# A nanobody against a BON domain-containing protein

Our target is a BON domain-containing protein from Actinophytocola xanthii.

Target sequence: MVDENGGREQREEADMSTAVMGLDEEIRERVERAVAAAAPAEHAVVTASVDRGVVLLVGRVEYHATLPAVERAVRAVPGVVEVRNRIGYLWGDGSGRGA

Starting nanobody, numbered sequentially along the chain: QVQLQESGGGLVQAGGSLRLSCAGSGRFSSLYFVAWFRQAPGKEREFVSSIYLTTGITVYRDSVKGRFTIARDNAANAVYLQMNSLKPEDTAVYYCAASESPSTSYYWGQGTQVTVSS

In silico complex, binder last:
């Protein structure tokens, strides 16, 4: 058991952290859907993390030309304040392939 | 220095509605996010709902989804919690809490009692 004053401050900090993390998790879920629509999983592995609306994208996509589409899709998600794109690619420009 | 004040609590019949307001004395306009919590007698305080004031993104505890709505006031200096379809289980002291951007400092209100009679 925590003492009355120290326990209250620790619980208040934990409560607020939970409230903020809940909001960022909601944004992260929306971002993941946007990424999946812009870069299907067969051609991309992308992980998103969110801190107070700032989105960090890491991973790789099959083609360089996919990166701008992913970034545009993520920036359009309601709640996104900023996008930091750290996604790499496997194939350079002009190397798109049909099935 | 900055103080949050809840208002709008009271006694209401089950199935009824109440609207709580969270307003700040001083510099409320700089707040980054607001959250509502509640605490019933003998129970731990629990999260109810939160909102990022900059983006309008909201989150709700599962037991209040569809019944409660958190939103900013038209003046952008207050946040409200619209509580509909109230149940006796919603009886608690409701607290608002807020943080300033980019600060990690938190401000808490003193609470407002909500009592839902069956």

The structures here are computed, so every effect on binding is a prediction rather than a measurement.

## CDR2 and its neighbors

We begin with p.Phe33Ser/p.Ile51Pro/p.Val59Lys. In the nanobody's CDR1, Phe33 rests on the target's helical Met16 and Val20. In CDR2, Ile51 grazes target Leu23, while Val59 lies against target Gly22 and Leu23. The variant ranks lower than the start, which remains our working design. No reliable bound arrangement emerges. Lost hydrophobic contact or a strand distorted by proline could each be responsible.

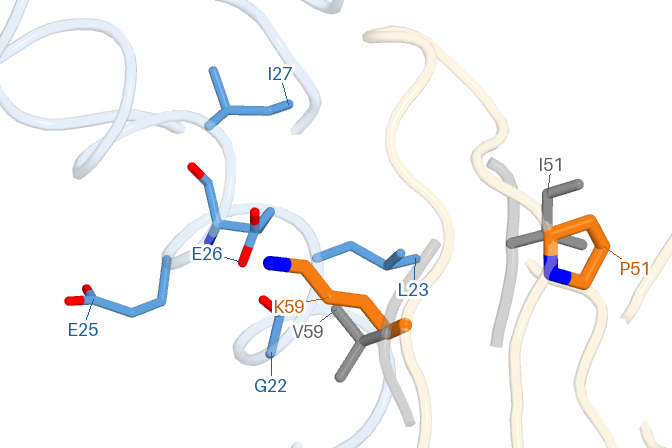
Here p.Val59Lys and p.Ile51Pro are laid onto the earlier pose, with old side chains in gray, new ones in orange, and target residues, including Gly22, Leu23 and Glu26, in blue. Only one of the repeated predictions is pictured each time, with dashes for its possible hydrogen bonds; the text counts only contacts that most of the models share.

Round two stays in CDR2 with p.Ser50Gln/p.Thr58Ser/p.Val59His. Ser50 hydrogen-bonds to the backbone of target Ala19 and touches target Leu23. Thr58 skims the target's Leu23 and Glu26, and Val59 sits on the same helix. This is a poorer predicted binder. Its placement is uncertain, and although larger side chains at 50 and 59 may crowd the helix, we cannot separate the edits.

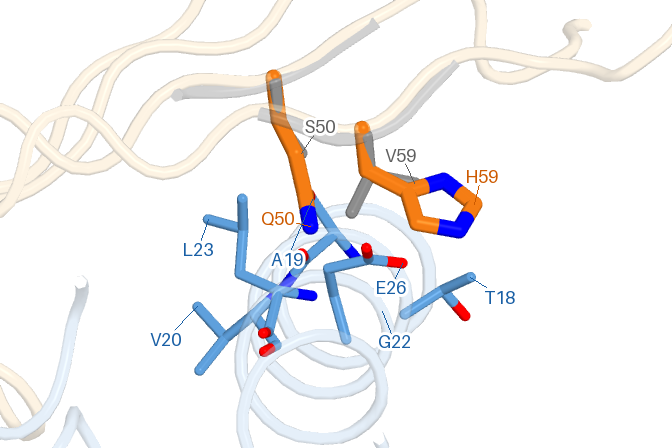
The edits p.Val59His and p.Ser50Gln are overlaid on the earlier pose beside target Ala19, Gly22 and Leu23.

Now take p.Ser50Thr alone, which keeps the hydroxyl at the position bonded to target Ala19 and adds a methyl group. It scores below the working design. The model cannot settle on a complex, suggesting that there is little spare room against the helix.

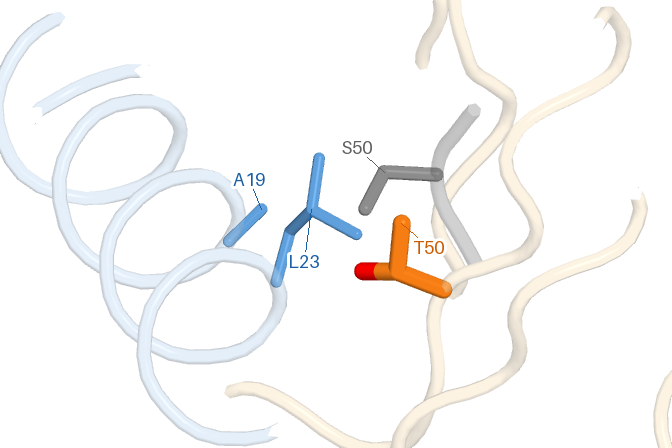
The edit p.Ser50Thr is shown with target Ala19 and Leu23.

Round four tries p.Thr55Tyr, where the CDR2 threonine meets Gly79 in a target loop. The ranking is essentially unchanged, so we keep threonine. The tyrosine reaches target Gly79 and Val81, and framework Trp108 picks up target Asp15, but the nanobody's Ile57 loses target Gly79. The gains and the loss may cancel.

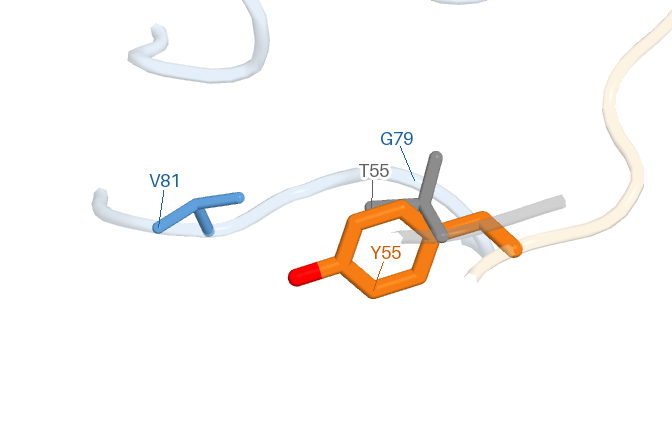
The edit p.Thr55Tyr appears beside target Gly79 and Val81.

Next comes p.Ile57Trp/p.Ala98Leu. CDR2's Ile57 spans the target's helical Ile27 and loop Gly79, while CDR3's Ala98 brushes target Met16. Together the edits are expected to reduce affinity. No dependable pose is found. Tryptophan may be too bulky between helix and loop, though both side chains have grown.

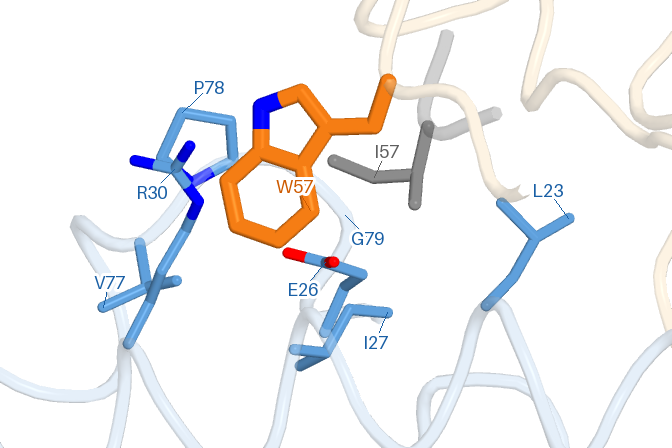
This view places p.Ile57Trp among target Leu23, Ile27, Arg30 and Gly79.

What about p.Ile57Leu alone, at that same contact with target Ile27 and Gly79? It ranks lower. Again the binding geometry is unresolved. Leucine matches isoleucine in size and hydrophobicity but branches farther from the backbone, so shape appears to matter here.

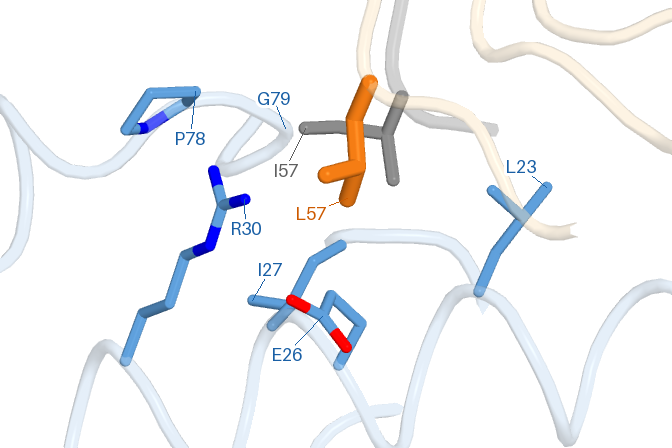
The edit p.Ile57Leu is drawn with target Leu23, Ile27, Pro78 and Gly79.

Round seven combines p.Tyr32Asn/p.Ile51Leu/p.Ala98Leu. CDR1's Tyr32 leans on the target's loop residue Arg52, while Ile51 and Ala98 only skim target Leu23 and Met16, respectively. The result is level with the working design and is not carried forward. Asn32 finds no lasting contact, and both leucines stay peripheral. Elsewhere the nanobody's Phe33 gains target Leu23 and its Trp108 gains target Asp15, perhaps compensating. Since Leu98 is tolerated here, tryptophan looks the likelier problem in round five.

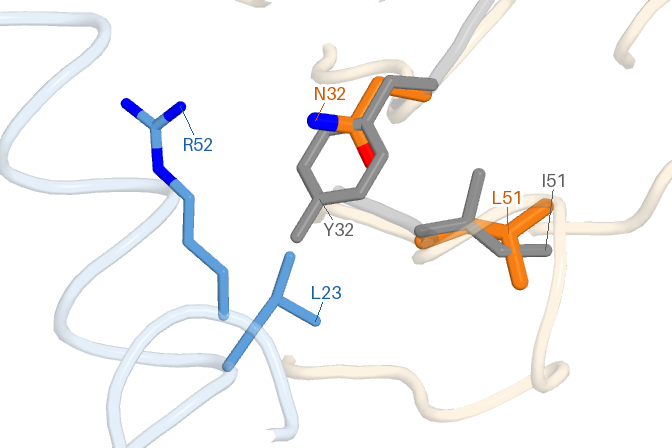
The edits p.Tyr32Asn and p.Ile51Leu are shown with target Leu23 and Arg52.

## Nanobody position 52 and the CDR3 loop

Round eight is p.Tyr52Phe. This CDR2 tyrosine lies against the target's Leu23, Ile27 and Arg52, and hydrogen-bonds to target Asp24. Removing its hydroxyl gives a poorer predicted binder. We get no trustworthy complex, possibly because a ring without its polar tip is a poor neighbor for the aspartate.

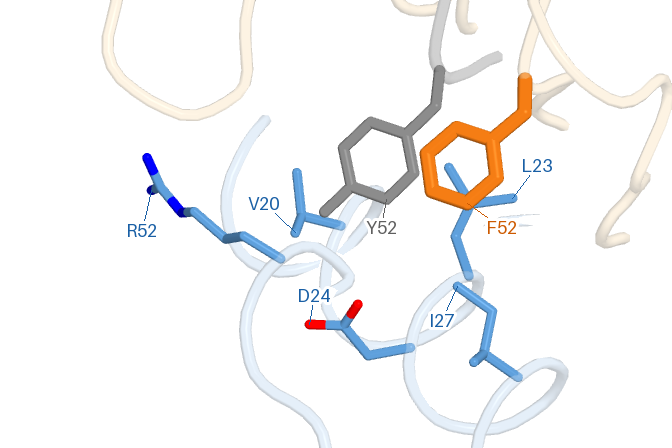
Here p.Tyr52Phe faces target Leu23, Asp24, Ile27 and Arg52.

Round nine pairs that edit with another, as p.Tyr52Phe/p.Tyr106Ile. CDR3's Tyr106 covers the target's helical Glu13 and Met16. The pair scores below the working design. The pose stays undetermined, and because Phe52 does that by itself, we learn little about Ile106.

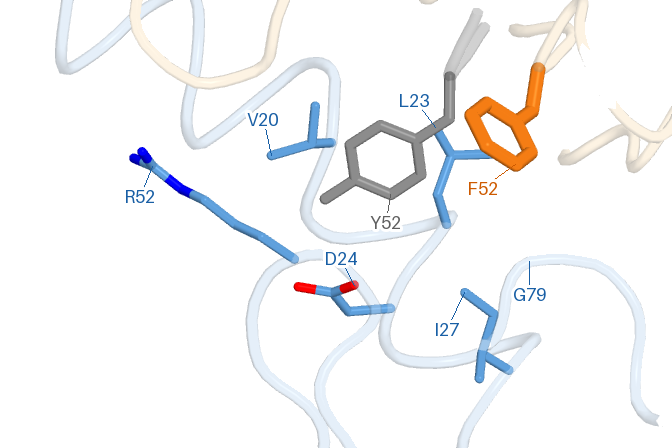
The p.Tyr52Phe edit of this pair is seen near target Leu23, Asp24, Ile27 and Gly79.

We move to p.Ile51Asn/p.Tyr52Lys/p.Thr58Gln, replacing the tyrosine bonded to target Asp24 and two CDR2 residues that graze target Leu23. This set is expected to reduce affinity. Lysine could in principle pair with the aspartate, but no credible docking appears, and the blame cannot be assigned to one edit.

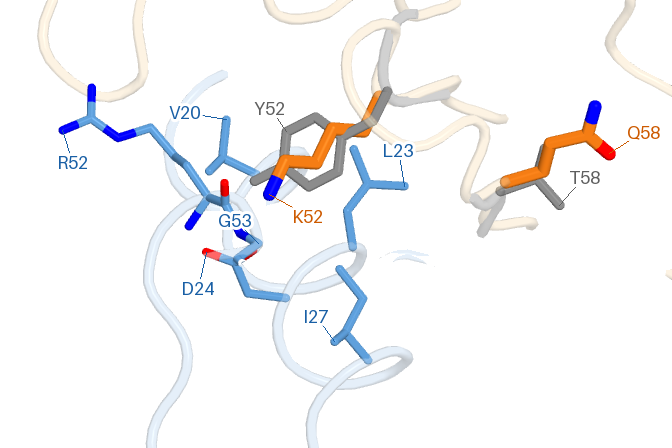
The edits p.Tyr52Lys and p.Thr58Gln are superimposed on the earlier pose near target Leu23, Asp24 and Arg52.

Round eleven, p.Phe33Asp/p.Tyr52Gly, changes the ring on target Met16 and Val20 and the ring on target Leu23 and Ile27. It ranks lower, and the starting sequence remains the working design. The model offers no firm placement. Stripping both rings and putting a charge beside hydrophobic residues plausibly leaves the helix poorly covered.

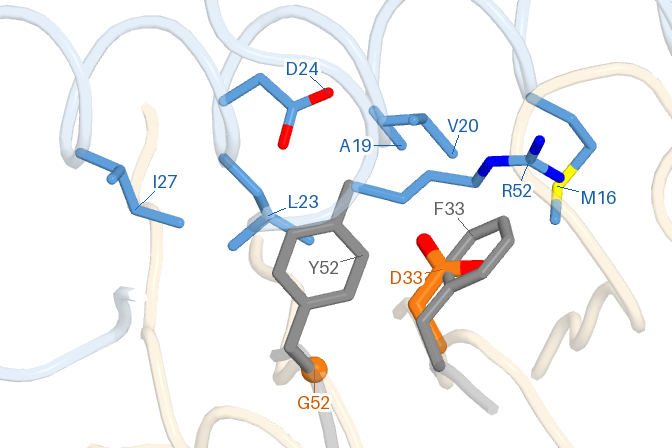
The edits p.Tyr52Gly and p.Phe33Asp are laid over the earlier pose with target Met16, Val20, Leu23 and Ile27.

Round twelve takes us into CDR3 with p.Pro102Arg. The proline makes only glancing contact with target Arg52. The variant ranks higher and becomes the working design. Arg102 now lies against target Arg52 and hydrogen-bonds to it through the nanobody's backbone. Both side chains are positive, so the benefit probably comes from packing and from a backbone freed of proline's constraint.

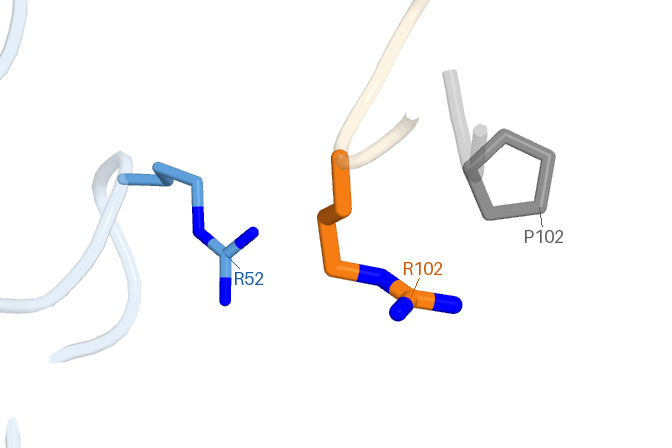
The edit p.Pro102Arg is shown beside target Arg52.

On that background we try p.Tyr52Asn, again replacing the tyrosine that contacts the target's Leu23, Asp24, Ile27 and Arg52. Predicted binding holds about steady, and the tyrosine stays. Asn52 retains only target Leu23, but the nanobody's Tyr32 takes over the hydrogen bond to target Asp24 and trades its bond to the target backbone from Arg52 to Gly53. CDR2 loses some contact with target Pro78 and Gly79. A small polar residue may let Tyr32 step in where phenylalanine would obstruct it, although the background has also changed.

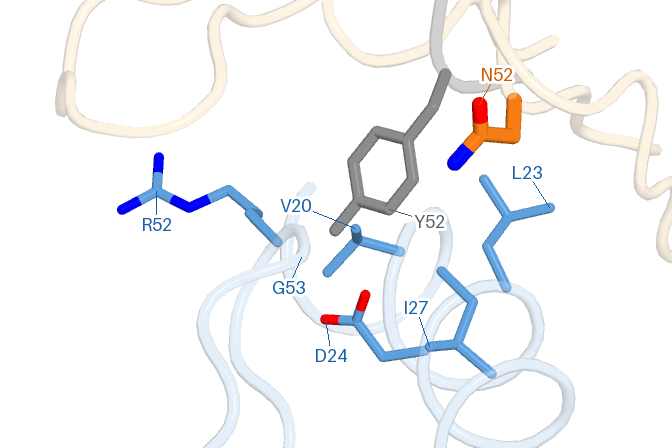
This close-up shows p.Tyr52Asn with target Leu23, Asp24, Arg52 and Gly53.

## The rim of CDR2 and the middle of CDR3

Round fourteen is p.Thr55Ser/p.Thr58Ser. In CDR2, Thr55 rests on target Gly79, and Thr58 skims target Leu23 and Glu26. The pair is expected to enhance affinity, and we carry both forward. Ser55 only brushes target Pro78 and Gly79, and Ser58 only target Leu23. The nanobody's Ile57 loses target Ile27, while its Ser103 gains a backbone hydrogen bond to target Arg52. A small shift in seating may help, but the local contacts do not explain the gain.

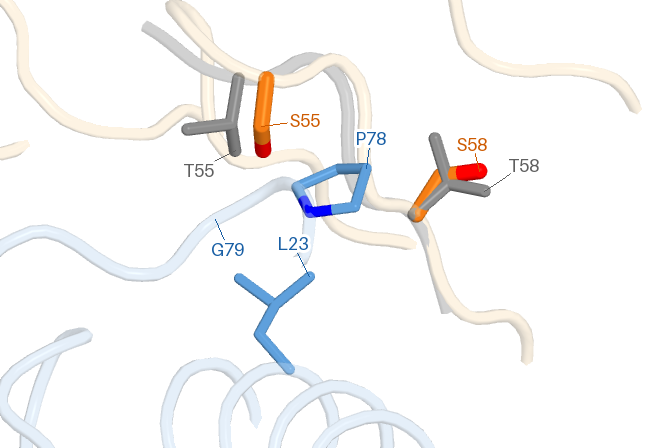
The edits p.Thr55Ser and p.Thr58Ser appear with target Leu23, Pro78 and Gly79.

Next, p.Ser101Gly removes a CDR3 side chain that just reaches target Arg52. It scores about the same and is set aside. Gly101 has no persistent partner. The nanobody's Tyr32 and Ser103 lose interactions with target Arg52, and its Tyr106 loses packing against target Glu13, so these particular contacts seem dispensable here.

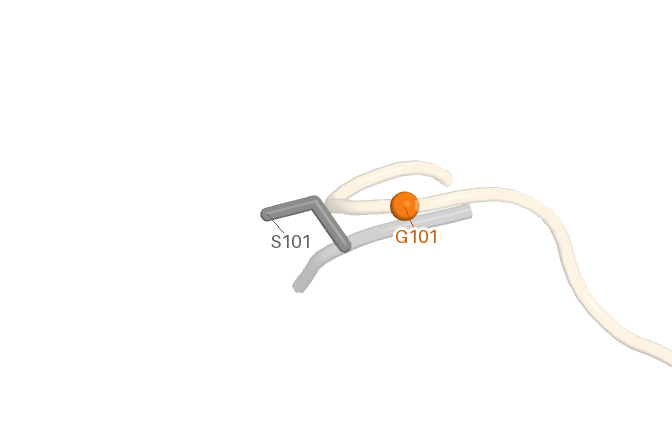
The edit p.Ser101Gly is shown with no target residue close enough to draw.

Round sixteen brings p.Ser50Leu/p.Ser55Asn. In CDR2, Ser50 bonds to the backbone of target Ala19, while Ser55 sits lightly by target Pro78 and Gly79. This is a far poorer predicted binder than the working design. No convincing complex forms in the model. Position 55 has accepted even tyrosine, whereas position 50 has not accepted threonine, so the bulkier leucine, which also lacks the hydroxyl, is the likelier cause.

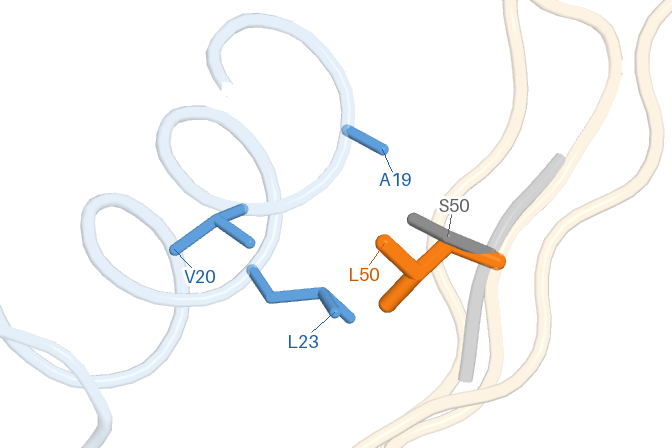
The edit p.Ser50Leu is overlaid on the earlier pose against target Ala19, Val20 and Leu23.

Now consider p.Tyr52Asn/p.Ser101Gly/p.Thr104Arg. The nanobody's Tyr52 contacts target Leu23, Asp24 and Ile27, while CDR3's Ser101 and Thr104 both graze target Arg52. The combination scores above the working design and replaces it. Arg104 forms a salt bridge with target Glu13, Asn52 keeps target Leu23, and Gly101 stays marginal. The nanobody's Tyr32 gains target Val20 and hydrogen bonds to target Asp24 and the target's Gly53 backbone, while contacts with target Met16, Arg52 and Pro78 thin elsewhere. The first two edits were each neutral earlier, which makes the salt bridge an attractive explanation, but Arg104 has not been tested alone.

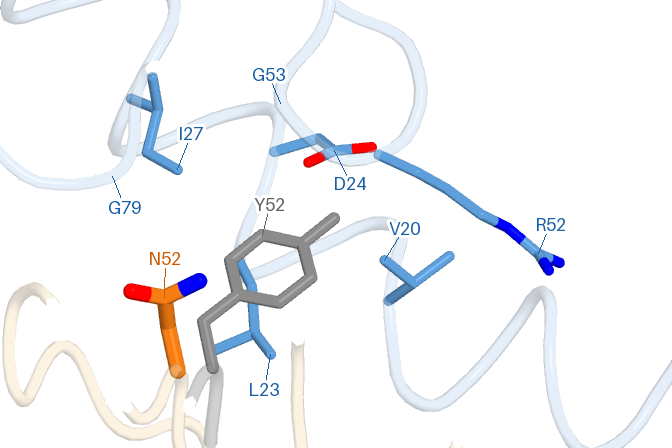
The p.Tyr52Asn edit of this combination is drawn with target Val20, Leu23, Asp24 and Gly53.

Round eighteen tests p.Ser58Thr/p.Tyr106Phe. CDR2's Ser58 brushes target Leu23. CDR3's Tyr106 now covers the target's Glu12, Glu13 and Met16, and hydrogen-bonds to target Glu13 and Arg52. The variant ranks lower, so neither edit is kept. Phe106 holds only target Met16, which the nanobody's Ala97 and Trp108 both lose, although its Phe37 gains target Ala19. Thr58 remains peripheral. The missing hydroxyl is the likely cost, but restoring threonine may contribute.

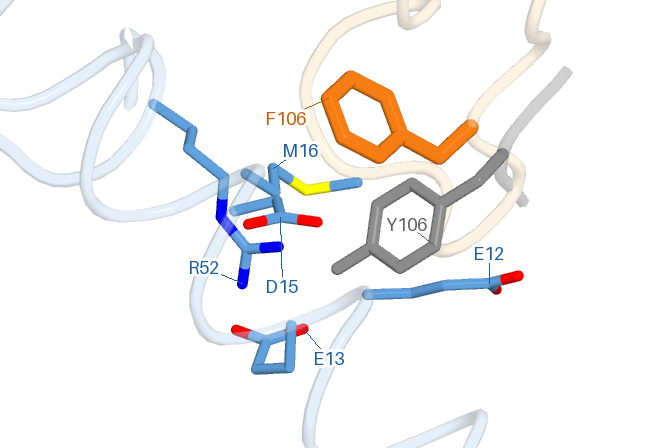
The edit p.Tyr106Phe is shown among target Glu12, Glu13, Met16 and Arg52.

Round nineteen is p.Ile51Lys/p.Thr54Pro, both in CDR2. Ile51 skims target Leu23, and Thr54 lies against target Gly79. We get a better predicted binder, and both edits are kept. Lys51 still only grazes target Leu23, and Pro54 sits lightly by target Pro78 and Gly79. The nanobody's Tyr32 gives up its bond to target Asp24 and its packing on target Val20 and Gly53, and instead rests on target Gly79 and bonds to its backbone. Framework Phe37 regains target Met16. Proline may stiffen the turn favorably, but we cannot credit either edit alone.

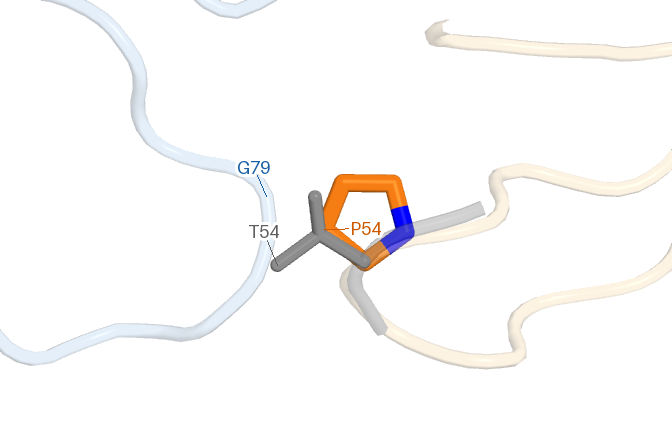
The edit p.Thr54Pro appears next to target Gly79.

## The whole interface

That design is the best overall. It ranks far higher than the start, and its interface is modeled with confidence. It carries p.Ile51Lys/p.Tyr52Asn/p.Thr54Pro/p.Thr55Ser/p.Thr58Ser/p.Ser101Gly/p.Pro102Arg/p.Thr104Arg.

Final nanobody: QVQLQESGGGLVQAGGSLRLSCAGSGRFSSLYFVAWFRQAPGKEREFVSSKNLPSGISVYRDSVKGRFTIARDNAANAVYLQMNSLKPEDTAVYYCAASEGRSRSYYWGQGTQVTVSS

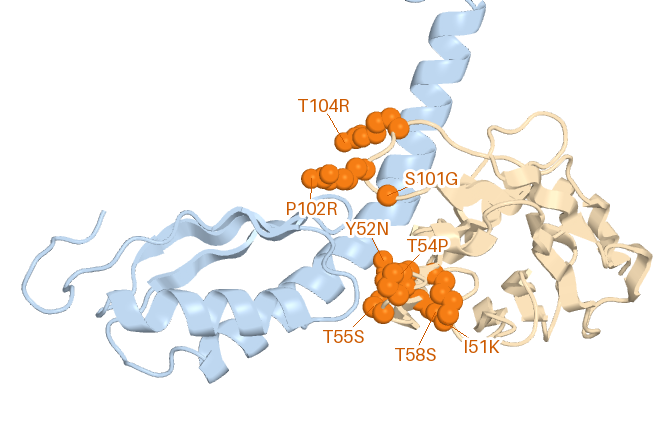
The whole final complex shows the target in pale blue and the nanobody in pale orange, with side chains that differ from the start as orange spheres.

So what does this target want? The predictions favor hydrophobic cover along its helical Met16, Ala19, Val20, Leu23 and Ile27, supplied by the nanobody's Phe33, Phe37, Phe47, Ile57, Val59, Ala97 and Trp108. They favor a small serine at nanobody position 50, bonded to the target's Ala19 backbone, and isoleucine's particular shape at 57.

Around that core, they favor positive and hydrogen-bonding side chains. The nanobody's Arg45 pairs with target Asp15, its Arg104 with target Glu13 and Asp51, and its Arg102 with target Glu82, even though target Arg52 and Arg84 lie nearby. The nanobody's Tyr106 bonds to target Glu13 and Arg52, and its Tyr32 to the target backbone at Gly53 and Gly79. The best design has asparagine at nanobody position 52 and small residues at 54, 55 and 58.

The predictions argue against enlarging the nanobody's Ser50, reshaping its Ile57, or putting phenylalanine at its position 52. Less certainly, because those edits came in groups, they also discourage polar replacements for its Phe33 and Val59, and removing the hydroxyl of its Tyr106.